The target is an HTH cro/C1-type domain-containing protein from Lactobacillus.

Target sequence: MTVMTIGEALKETRKNLGLSQTEMAYPILTKSYYSKIERGIHEINASDLIKILEMHDVDISKFLVKCGLRIIELIKNIGESS

Starting antibody Fv, numbered sequentially along each chain: VH: QVQLVQSGAEVKKPGSSVKVSCKASGGTSRINVISWVRQAPGQGLEWMGWILLRGGITNYAQKFQGRVIITADESSNTAYMELNSLKSEDTAVYYCAKYIFKDGENDDEPDKIIESIWGQGTMVTVSS VL: DIVLTQTPLSLPVSLGDQASISCRSSQSLLDSDGDIYLHWYLQKPGQSPKLLIYKVSNRVSGVPDRFSGSGSGTDFTLKISRVEAEDLGVYFCSQIDKHGTETFGAGTKLELK

All structures and binding changes here come from a prediction model, not from measurement.

In step 1, heavy-chain L52→V is predicted to be favorable for binding. This CDR-H2 residue rests against target P27 and M55 as either leucine or valine. Elsewhere, heavy-chain I57 picks up target K51 and light-chain D33 reaches target S32 and Y33, while heavy-chain D108 stops packing against target R39. The gain may come from that resettling, since position 52 keeps the same partners. This variant becomes the template, the design that further edits are made on.

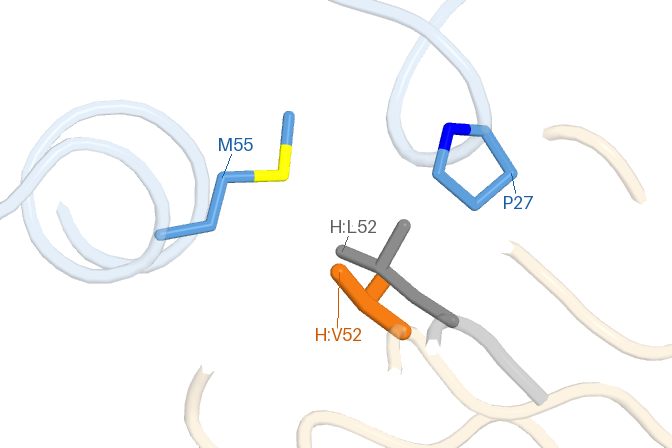
Heavy-chain L52→V beside target P27 and M55, with the old side chain gray, the new one orange and target residues blue. Throughout, dashed lines are the polar contacts of just the one model drawn; the description keeps to bonds found in a majority of the models.

Step 2 makes light-chain D33→T, and the binder is expected to bind as before. In CDR-L1, the aspartate lies against target S32 and hydrogen-bonds with target Y33 and K36, whereas threonine only grazes S32. Those contacts seem dispensable, and the template is unchanged.

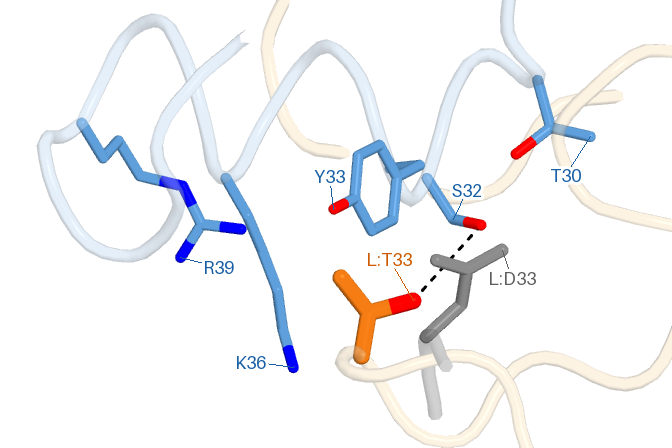
Light-chain D33→T with target T30, S32, Y33, K36 and R39.

In terms of predicted binding, step 3, heavy-chain V33→I, falls far behind the template. Both side chains sit against target Y26 and P27 from CDR-H1. With isoleucine, however, heavy-chain I31 loses Y26 and heavy-chain E105 loses its salt bridge to target K31. The spot is probably too tight for an extra carbon, which would nudge the loops out of place. Valine stays.

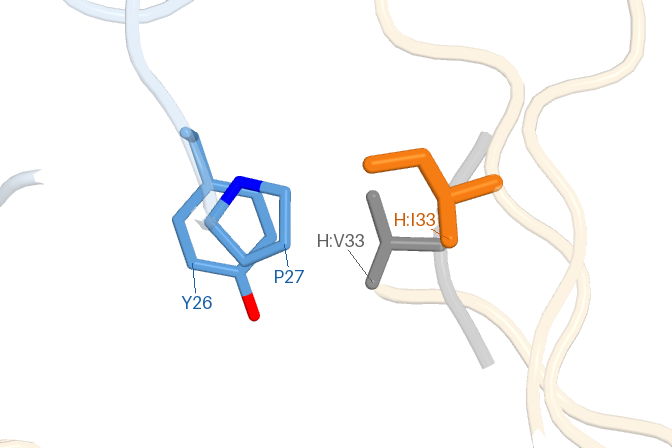
Heavy-chain V33→I with target Y26 and P27.

The heavy-chain W50→M variant of step 4 is modelled as a weaker binder than the template. The CDR-H2 tryptophan spans target P27 and I28, but methionine reaches only P27, and the salt bridges to target D57 and K31 go too. A broad, rigid ring likely covers this nonpolar patch better than a thin, flexible chain, so tryptophan is kept.

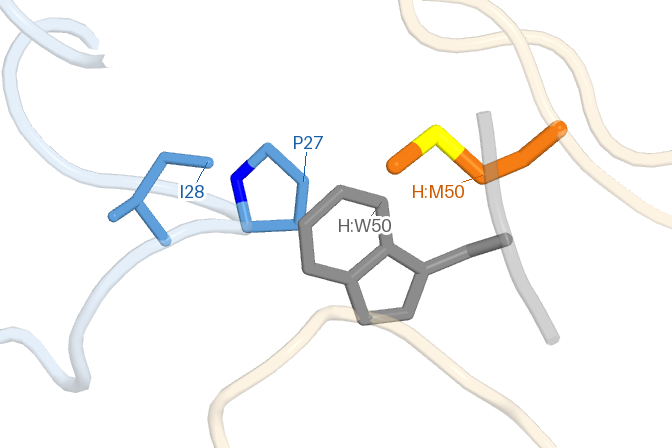
Heavy-chain W50→M with target P27 and I28.

Step 5 tries heavy-chain D107→T, and binding drops, per the model. This CDR-H3 aspartate forms salt bridges with target R14 and K15 and leans on target Q21. Threonine hardly reaches R14 or Q21 and has no charge to offer. Losing the bridges apparently outweighs any relief from removing an acid near target E38. The edit is dropped.

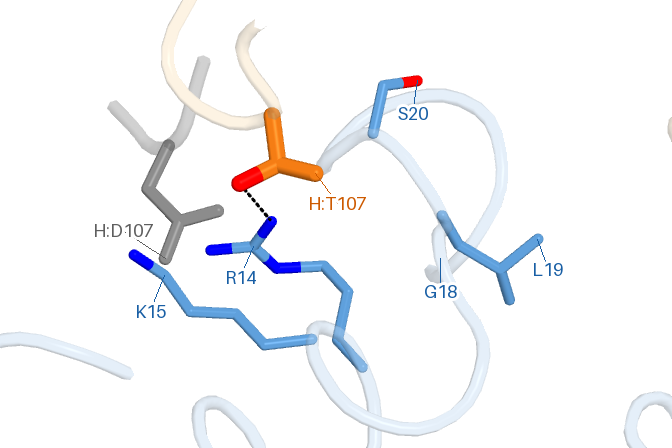
Heavy-chain D107→T, with the old binder laid onto the new pose, near target R14, K15, G18, L19 and S20.

With heavy-chain E105→D in step 6, the binder is predicted to rank alongside the template. The CDR-H3 glutamate hydrogen-bonds to target S20 and T22 and pairs with target K31. The shorter aspartate keeps only the K31 salt bridge, which suggests that those hydrogen bonds add little. The template keeps its glutamate.

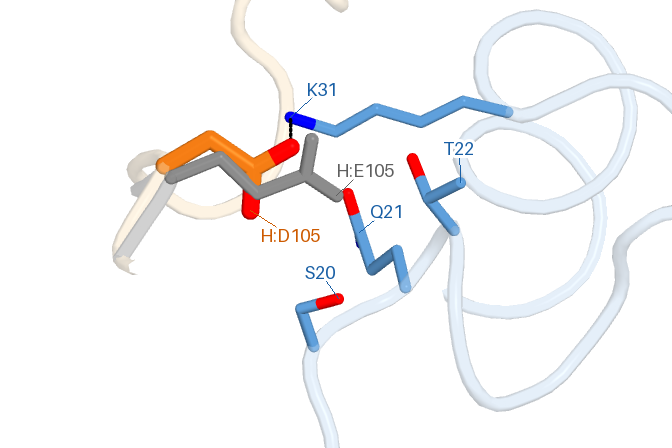
Heavy-chain E105→D with target S20, Q21, T22 and K31.

In step 7, heavy-chain E109→Q is computed to be neutral for binding. This CDR-H3 residue hydrogen-bonds to target K31 through its backbone, which glutamine does equally well. Neighboring heavy-chain D108 loses its hydrogen bonds to target Q21 and S35 at no evident cost. The edit is not carried forward.

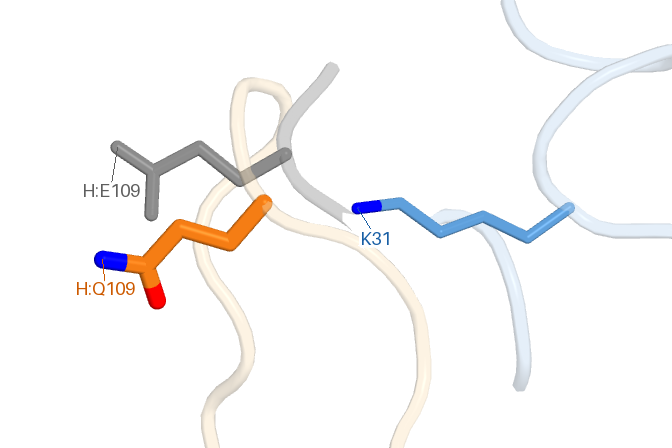
Heavy-chain E109→Q with target K31.

Step 8 makes heavy-chain D107→L, and the binder is expected to bind less readily. Leucine gives up the salt bridges to target R14 and K15 and only brushes target Q21. A polar and a nonpolar replacement have now both fallen short, which points to the negative charge as what matters. Aspartate stays.

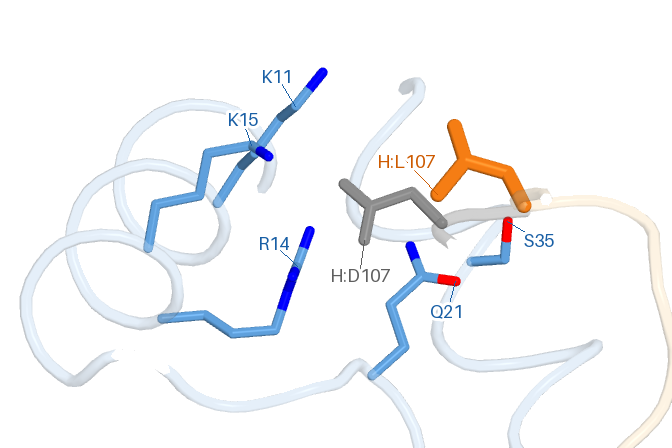
Heavy-chain D107→L with target K11, R14, K15, Q21 and S35.

For predicted binding, step 9, heavy-chain V52→R, is neither a gain nor a loss. Arginine keeps valine's contacts with target P27 and M55 and adds hydrogen bonds to the backbone of target E23 and Y26, while light-chain D33 and D35 lose contacts with target S32. Since such a long side chain fits, small size alone cannot explain valine's edge over leucine. Valine remains in the template.

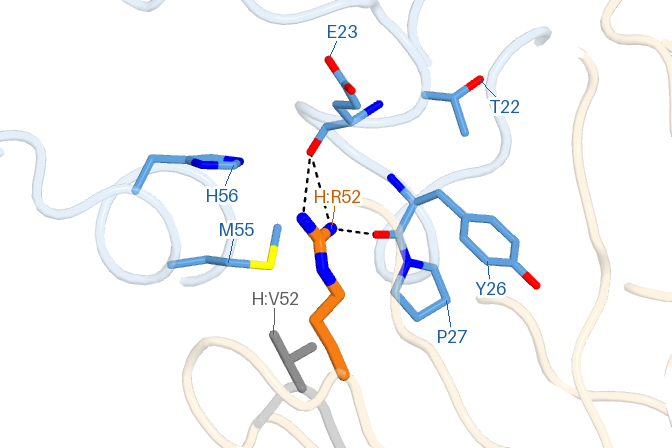
Heavy-chain V52→R with target T22, E23, Y26, P27, M55 and H56.

The heavy-chain F101→E variant of step 10 is predicted to bind far more weakly than the template. The CDR-H3 phenylalanine lies against target T22 and Y26. With glutamate, the model cannot place the binder reliably, so there are no new contacts to read. Trading an aromatic ring for a charge plausibly removes a key piece of packing. The edit is discarded.

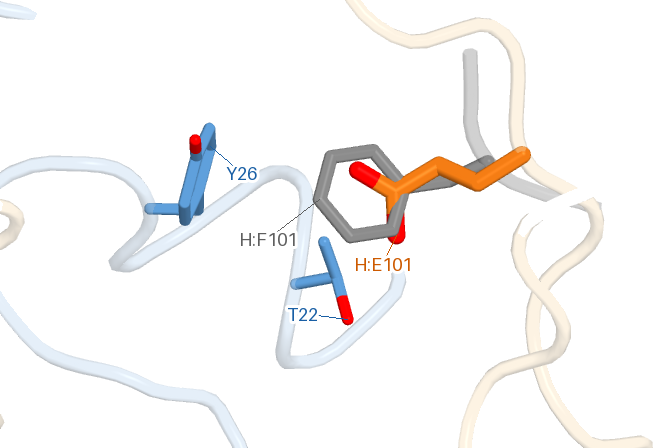
Heavy-chain F101→E with target T22 and Y26.

Step 11 tries light-chain T101→R, and modelled binding rises. Neither residue makes a lasting contact with the target from this CDR-L3 position. Elsewhere, heavy-chain D108 loses its hydrogen bonds to target Q21 and S35, and heavy-chain D103 comes close to the like-charged target E23. The contacts do not explain the gain, but this variant is the new template.

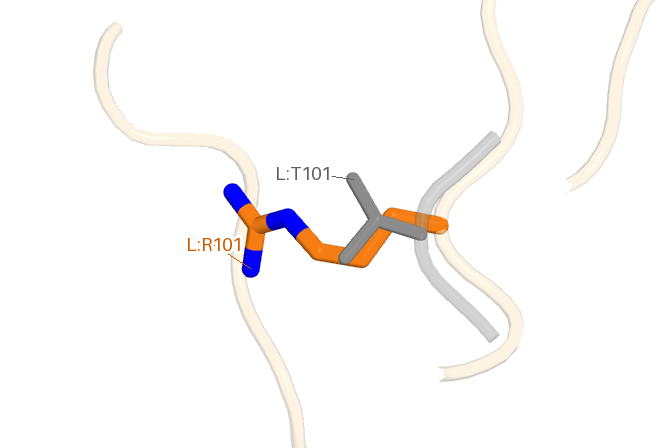
Light-chain T101→R, with no target residue close enough to draw.

With heavy-chain Y99→F in step 12, the binder is expected to rank level with the template. Either ring only skims target Y26 from CDR-H3, so the hydroxyl seems to matter little. Heavy-chain R30 gains a salt bridge to target E23 without a clear benefit, and tyrosine is retained.

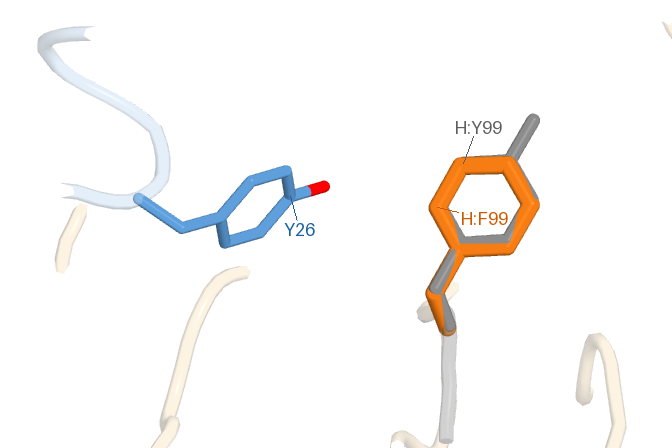
Heavy-chain Y99→F with target Y26.

In step 13, heavy-chain F101→E, now made on the updated template, is predicted to be strongly unfavorable for binding. Glutamate makes only glancing contact with target T22 and none with Y26, and heavy-chain I31 loses both residues as well. New hydrogen bonds from heavy-chain D103 to target S20 and T22 do not make up for it. The ring appears to support the packing around it, and phenylalanine stays.

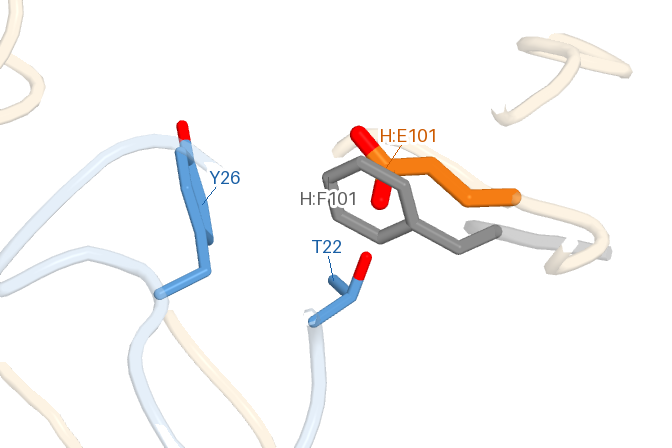
Heavy-chain F101→E with target T22 and Y26.

Step 14 makes light-chain G100→N, and the binder is predicted to bind more readily. The CDR-L3 glycine scarcely meets target P27. Asparagine fits against target Y26 and P27 and hydrogen-bonds to the P27 backbone, while heavy-chain D108 regains its bonds to target Q21 and S35. The amide probably helps by filling a gap and finding a polar partner at once. This variant becomes the template.

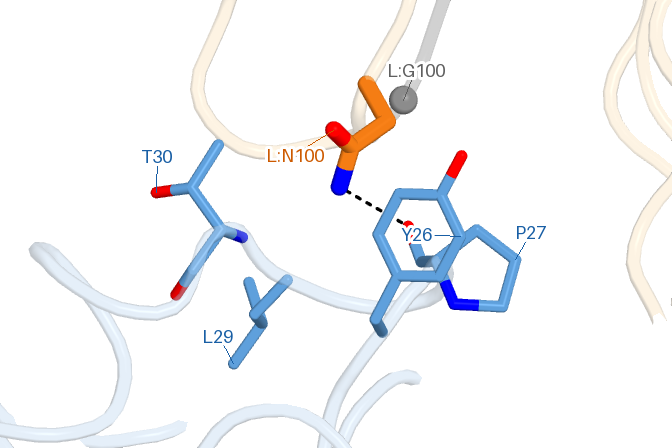
Light-chain G100→N with target Y26, P27, L29 and T30.

In predicted binding, step 15, light-chain Y37→D, is about even with the template. The CDR-L1 tyrosine covers target T30 and S32 and hydrogen-bonds to the S32 backbone, whereas aspartate just reaches T30. A new salt bridge from light-chain D33 to target K36 may offset the loss. The template stands.

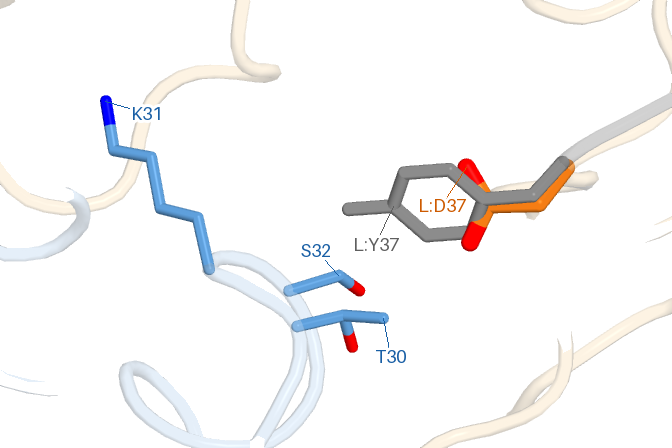
Light-chain Y37→D with target T30, K31 and S32.

The best design overall carries heavy-chain L52→V + light-chain T101→R + light-chain G100→N. It is predicted to bind far better than the starting design, with a confidently modelled interface.

Final sequence: VH: QVQLVQSGAEVKKPGSSVKVSCKASGGTSRINVISWVRQAPGQGLEWMGWIVLRGGITNYAQKFQGRVIITADESSNTAYMELNSLKSEDTAVYYCAKYIFKDGENDDEPDKIIESIWGQGTMVTVSS VL: DIVLTQTPLSLPVSLGDQASISCRSSQSLLDSDGDIYLHWYLQKPGQSPKLLIYKVSNRVSGVPDRFSGSGSGTDFTLKISRVEAEDLGVYFCSQIDKHNRETFGAGTKLELK

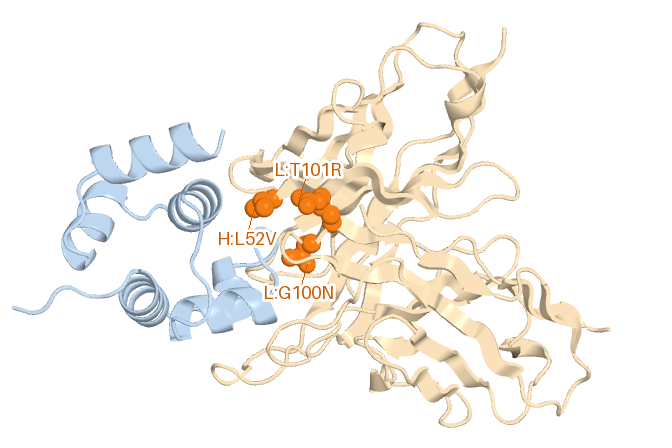
The final complex, with the target pale blue, the binder pale orange and side chains that differ from the start as orange spheres.

The predictions favor close, mostly nonpolar packing around target Y26, P27 and I28. That means aromatic rings at heavy-chain 50 and 101, valine at heavy-chain 33, and valine over leucine at heavy-chain 52, where arginine is also tolerated. Asparagine at light-chain 100 adds packing and a backbone hydrogen bond to the same patch. The predictions also favor aspartate at heavy-chain 107, facing target R14 and K15, and, for unclear reasons, arginine at light-chain 101. Heavy-chain 99, 105 and 109 accept conservative swaps, and light-chain 33 and 37 accept larger changes. What to avoid is extra bulk at heavy-chain 33, a slimmer side chain at heavy-chain 50, an acid at heavy-chain 101, and losing the charge at heavy-chain 107.